Single substitutions in a minibinder against 50S ribosomal protein L7

The binder covered a mostly helical surface of its target, 50S ribosomal protein L7 from Peptostreptococcaceae, where leucine and phenylalanine side chains lay among lysines and other polar residues. All structures and binding effects described here were computed, and none was measured.

Target sequence: MNKAKIQTLLGFAMKSGKLSLGENAVLETIKFGKAKIVFIASDASQNTSKRLLDKSNYRHIPVCMDLDRYELGKAIGREYCMSIALKDKNFALGIKKEMGGNAIEEKEDICNS

Starting binder sequence: SEQERIDPRLFERMVDVMAALYRSSGPEARRLRARLRALLRIAERRGTVSEGIVNLARQYAAQ

The 63-residue minibinder engaged the target mainly through helices 1 and 3. They lay against two stretches of the target chain, one running from Lys5 to Lys18 and the other from about Asp88 to Lys97. Each step made one substitution in the running best, initially the starting design, and was compared with it.

On a quick pass, P8Q seemed to help predicted binding greatly. The proline, in binder helix 1, had rested against target Leu93. Glutamine kept that contact and also lay against target Asn90, hydrogen-bonding to its backbone and side chain. Proline has no side-chain amide to make such bonds, which probably explained much of the gain. Elsewhere, binder Glu4 formed a salt bridge with target Lys89 and binder Glu12 no longer sat near the like-charged target Glu98, while binder Ile6 and Phe11 lost contact with target Lys89 and Leu9, respectively. P8Q was carried forward.

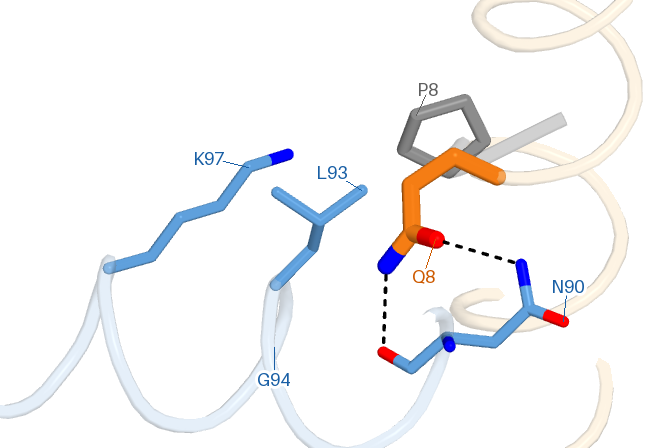
P8Q with target Asn90, Leu93, Gly94 and Lys97; in close-ups, the old side chain is gray, the new one orange and target residues blue. Dashes in these pictures mark polar contacts in a single prediction; the text goes by what most predictions agree on, which may be fewer bonds.

Toward the target, the I53F variant was predicted to be a better binder than the running best. Isoleucine in helix 3 had only grazed target Ser16 and Phe91, whereas phenylalanine settled against Phe91, suggesting that the larger ring filled space the isoleucine could not. Binder Ser50, in a loop, also gained a hydrogen bond to target Lys18. The substitution was kept.

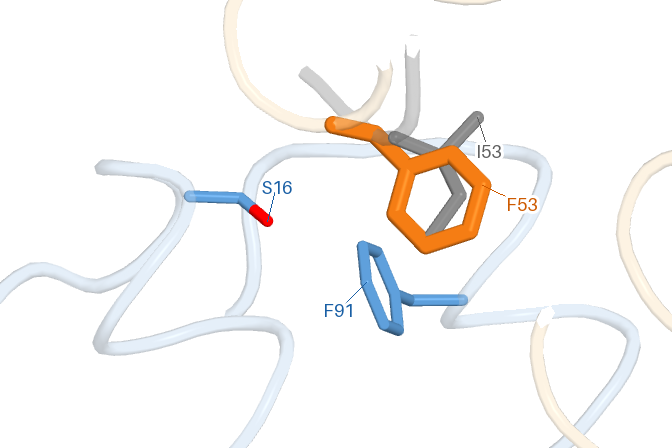
I53F beside target Ser16 and Phe91.

In the calculations, F11S appeared to compromise binding severely. The phenylalanine in helix 1 had lain against target Asn90 and Phe91. With serine, the binder could not be placed reliably on the target, so no new contacts could be assigned. Losing a large nonpolar ring plausibly removed an anchor of the interface, and Phe11 stayed.

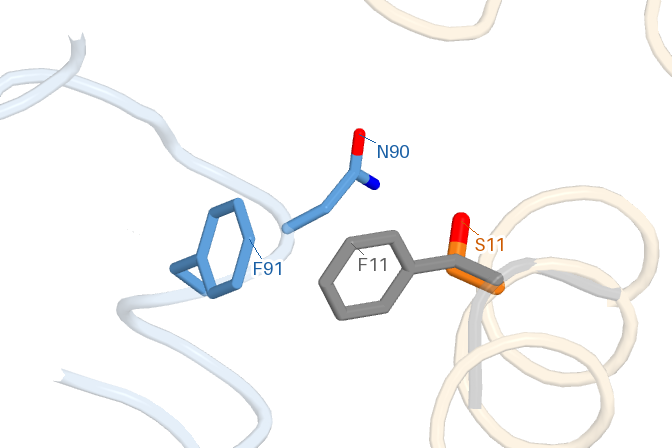
F11S, laid onto the earlier design's pose, with target Asn90 and Phe91.

The verdict on Y22E was that modelled binding improved. Tyrosine at this helix 1 position had made no consistent contact with the target. Glutamate touched target Phe12 and formed a salt bridge with target Lys15, and binder Ala19 regained its starting contact with Phe12. Glutamate probably suited the site because its methylene groups can lie against a ring while its carboxylate pairs with a lysine. Y22E joined the running best.

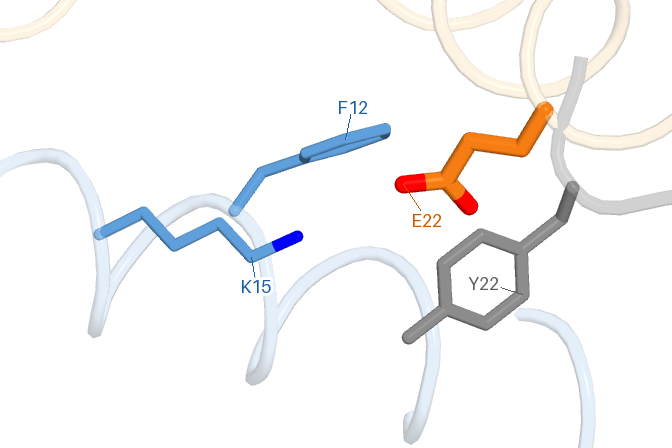
Y22E with target Phe12 and Lys15.

At a glance, F53H seemed to hurt predicted binding. Histidine gave up the phenylalanine's contact with target Phe91 for a hydrogen bond to target Asp88 and contact with Asn90, while binder Val15 came away from target Leu9. The new polar interaction apparently did not repay the lost hydrophobic packing, and Phe53 was retained.

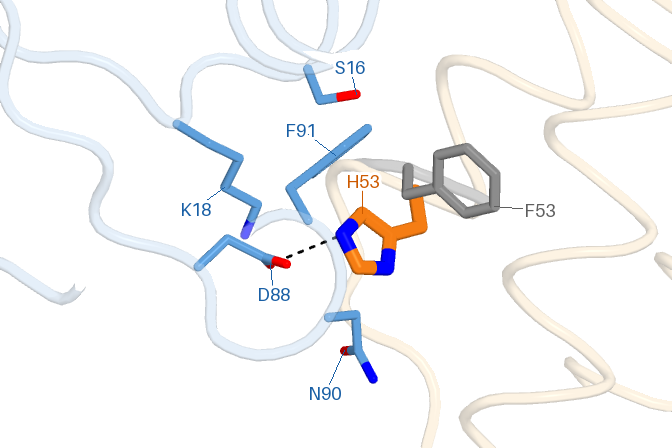
F53H among target Ser16, Lys18, Asp88, Asn90 and Phe91.

Against the target, the M18Y variant was computed to be a far worse binder than the running best. Both side chains, in helix 1, touched target Phe12. With tyrosine, however, binder Leu56 and Tyr60 lost contact with that ring, and Tyr60 lost its hydrogen bond to target Lys15. A rigid, bulky residue in place of flexible methionine may have crowded helix 3 away. Binder Ser50 gained hydrogen bonds to target Asp88 and Asn90, but the variant was set aside.

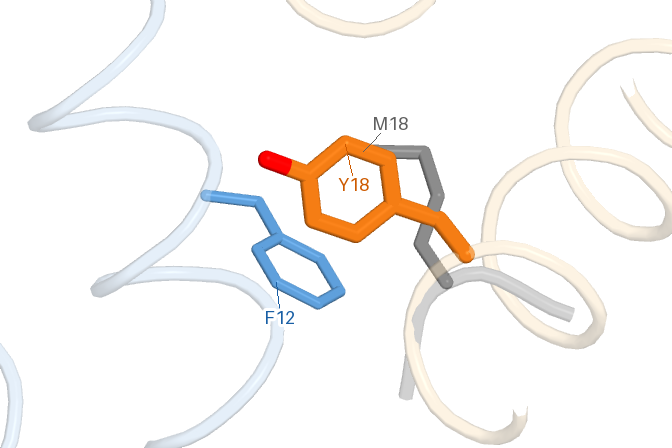
M18Y next to target Phe12.

According to the predictions, G52N appeared neutral. Glycine in helix 3 had only brushed target Ser16 and Lys18, whereas asparagine rested on Ser16 and hydrogen-bonded to its backbone. The contacts did not explain why this brought no benefit. The binder kept Gly52.

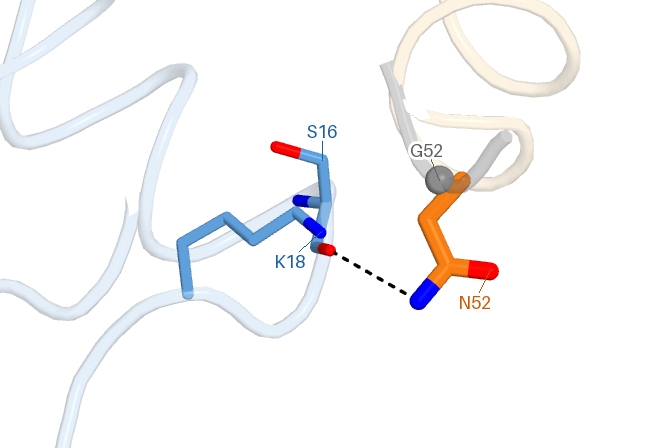
G52N with target Ser16 and Lys18.

For E4K, the verdict was that computed binding held steady. Despite the salt bridge seen earlier, this helix 1 glutamate had no persistent target contact in the running best, and lysine made none either. That probably explained why reversing the charge mattered so little. The substitution was not adopted.

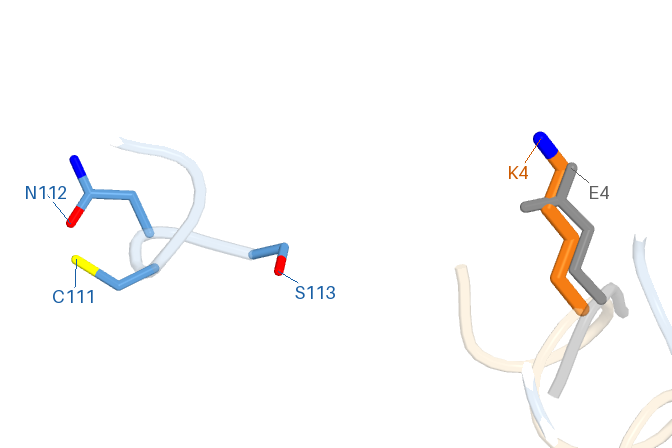
E4K with target Cys111, Asn112 and Ser113.

A quick assessment of A19Y suggested that it hurt predicted binding. The alanine in helix 1 had sat against target Phe12, but tyrosine reached target Lys5 and Thr8 instead, and the salt bridge between binder Glu22 and target Lys15 disappeared. The ring was probably too large for the space that the methyl group had occupied. Ala19 remained.

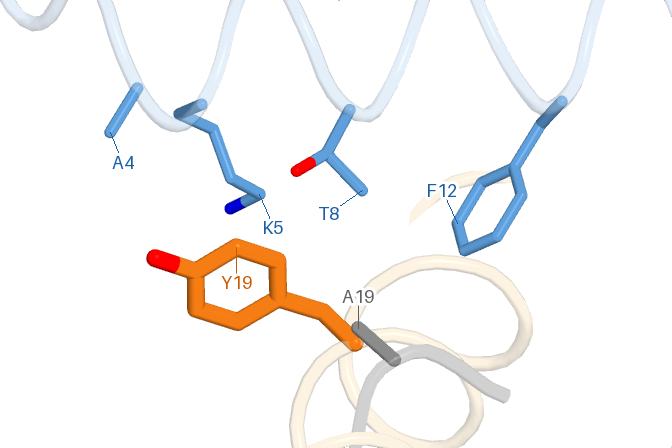
A19Y among target Ala4, Lys5, Thr8 and Phe12.

The E12D variant was expected to bind the target about as well as the running best. Glutamate in helix 1 had both lain along target Lys97 and formed a salt bridge with it. The shorter aspartate kept only the salt bridge, suggesting that the packing contributed little. The running best was unchanged.

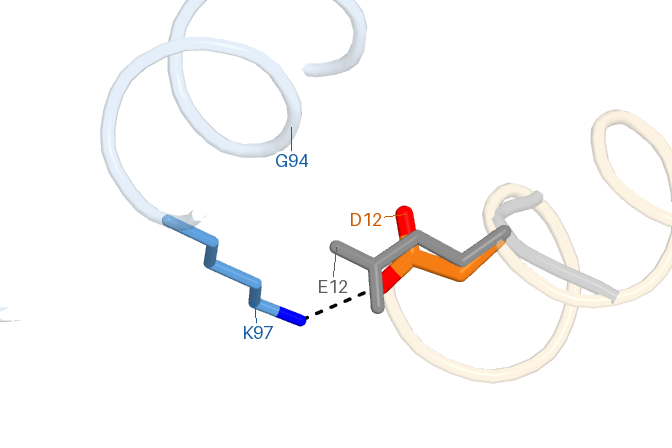
E12D beside target Gly94 and Lys97.

In the calculations, E4T appeared neutral for binding. Threonine, like the glutamate it replaced early in helix 1, had no lasting contact with the target. Together with the lysine variant, this suggested that charge here was unimportant. Glu4 was left in place.

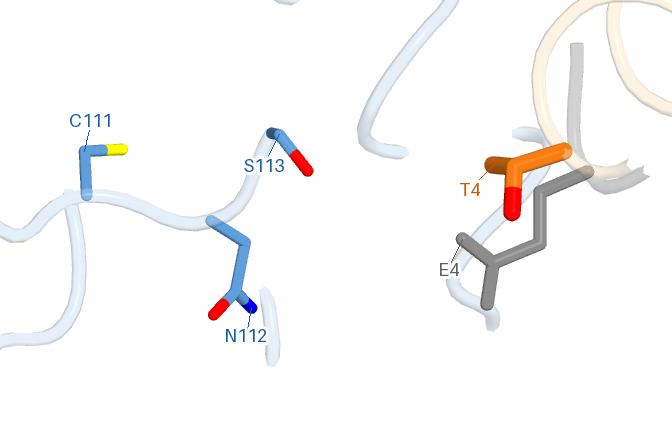
E4T with target Cys111, Asn112 and Ser113.

The verdict on L56F was that predicted binding worsened sharply. Phenylalanine in helix 3 touched target Phe12 and Lys15, just as leucine had. However, Lys15 lost its salt bridge with binder Glu22 and its hydrogen bond with binder Tyr60. The larger ring may have displaced the lysine from these partners, so Leu56 was kept.

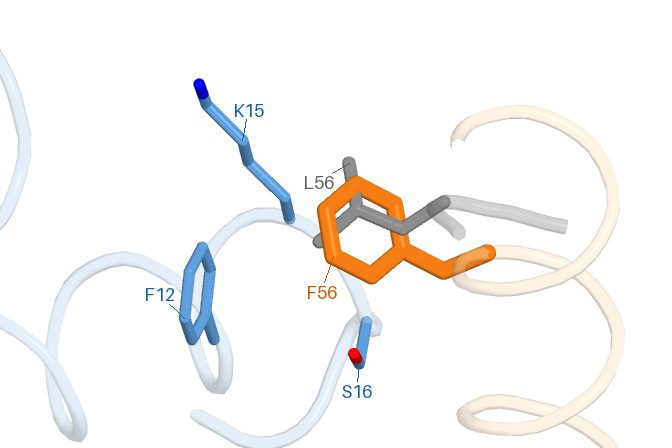
L56F with target Phe12, Lys15 and Ser16.

On a quick pass, E12N seemed neutral for modelled binding. Asparagine lost the glutamate's salt bridge and packing with target Lys97 and merely skimmed target Gly94. That ion pair therefore seemed dispensable, perhaps because water competes well for charged groups at a protein surface. The substitution was not carried forward.

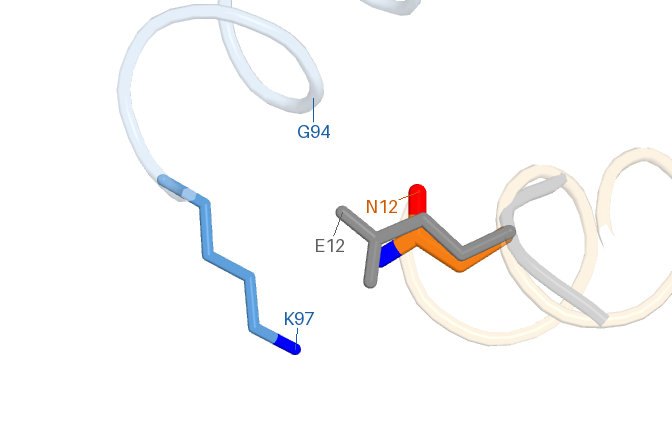
E12N beside target Gly94 and Lys97.

Toward the target, the F11V variant was predicted to be a worse binder than the running best. Valine still touched target Asn90 and Phe91, but binder Gln8 lost its hydrogen bonds and packing with Asn90 and met target Gly94 instead. A new salt bridge between binder Glu12 and target Lys5 evidently did not compensate. The full ring may have been needed both to fill the site and to keep Gln8 aligned with Asn90. Phe11 was retained.

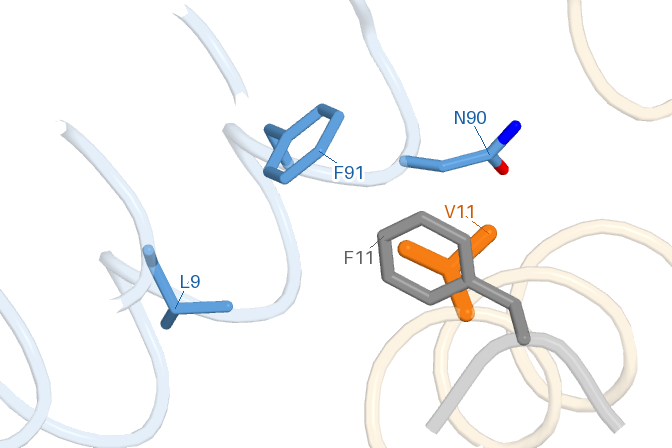
F11V with target Leu9, Asn90 and Phe91.

According to the predictions, Q8W appeared to compromise binding. Tryptophan spread over target Leu93, Gly94 and Lys97 but lacked the glutamine's hydrogen bonds to target Asn90, and binder Glu12 stopped lying along Lys97. As with the original proline, nonpolar contact here seemed to be worth less than a well-placed amide. Gln8 stayed.

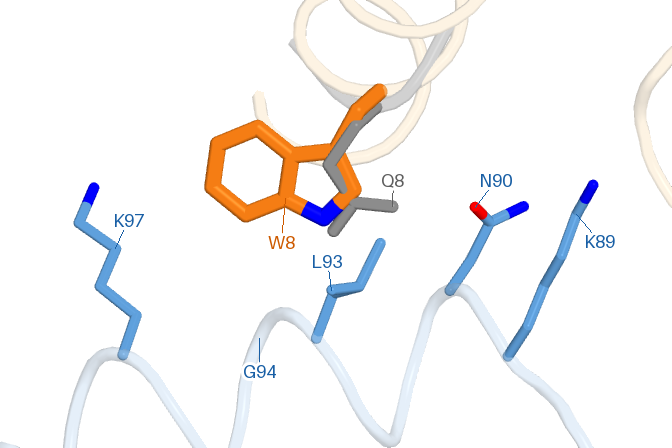
Q8W among target Lys89, Asn90, Leu93, Gly94 and Lys97.

For I6R, the verdict was that expected binding stayed level. Neither isoleucine nor arginine at this helix 1 position held a stable contact with the target, which presumably allowed a nonpolar side chain to become a charged one at little cost. The running best kept Ile6.

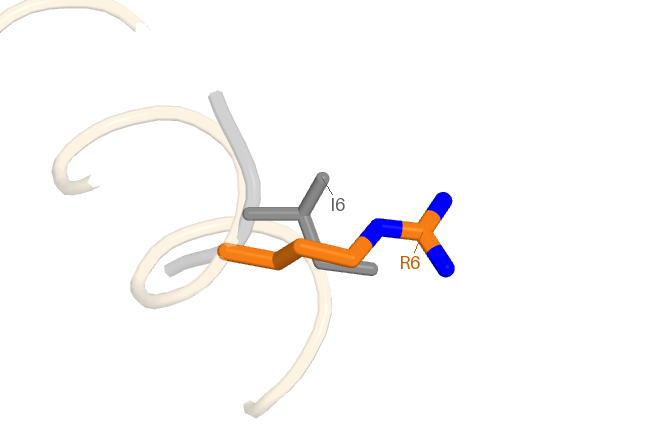
I6R, with no target residue near enough to be drawn.

At a glance, F11M seemed to hurt predicted binding badly. Methionine preserved the contacts with target Asn90 and Phe91 and added target Leu9. Yet binder Gln8 again lost its hydrogen bonds to Asn90, and binder Glu12 gave up its packing with target Lys97 and came close to the like-charged target Glu98. Hydrophobicity alone was apparently insufficient, and the flat, rigid shape of phenylalanine probably mattered too. The variant was dropped.

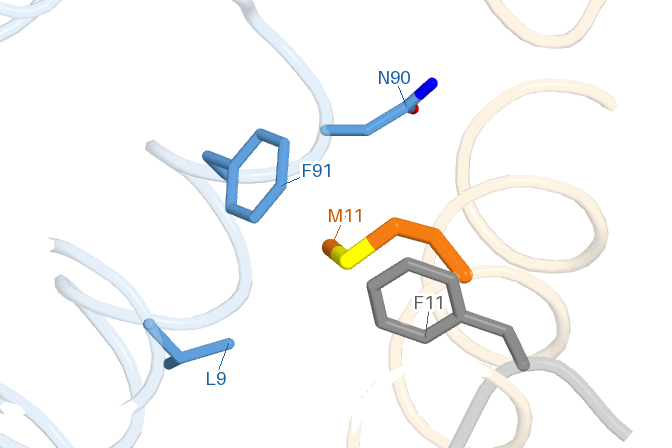
F11M with target Leu9, Asn90 and Phe91.

The E22D variant was computed to be about as good a binder as the running best. The shorter aspartate lost the salt bridge with target Lys15 and scarcely reached target Phe12, so the contacts did not account for the result. Possibly a negative charge near the lysine was enough without direct pairing. Glu22 was retained.

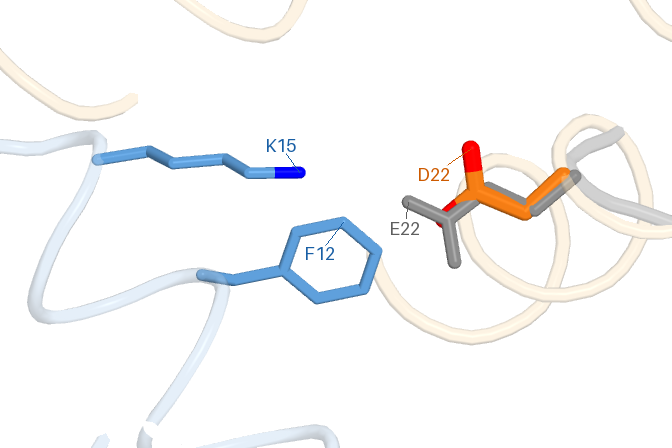
E22D with target Phe12 and Lys15.

The best design overall combined P8Q, I53F and Y22E. It was predicted to bind far better than the starting design, and its interface was modelled with confidence.

Final binder sequence: SEQERIDQRLFERMVDVMAALERSSGPEARRLRARLRALLRIAERRGTVSEGFVNLARQYAAQ

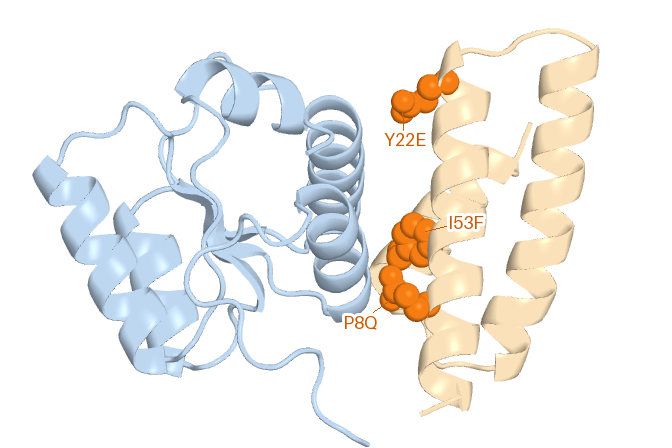
The whole final complex, with the target pale blue, the binder pale orange and the side chains that differ from the start shown as orange spheres.

Taken together, the predictions favored a binder fitted closely around two target rings, Phe91 and Phe12. At Phe91, they favored phenylalanine at binder positions 11 and 53, along with a glutamine at position 8 that hydrogen-bonded to the neighboring target Asn90. At Phe12, they favored flexible methionine at binder position 18, small alanine at 19 and leucine at 56, with an acidic residue at 22 near target Lys15. Binder Val15 and Tyr60 also touched Phe12, and binder Asp16 and Ser50 paired with target Lys5 and Lys18, respectively, but these positions were not varied. Binder positions 4, 6, 12 and 52 tolerated the substitutions tried.

The predictions disfavored serine, valine or methionine at binder position 11, proline or tryptophan at 8, and isoleucine or histidine at 53. They also disfavored the aromatic residues tried at 18, 19 and 56, each of which still touched the target but cost target Lys15 a polar partner on the binder.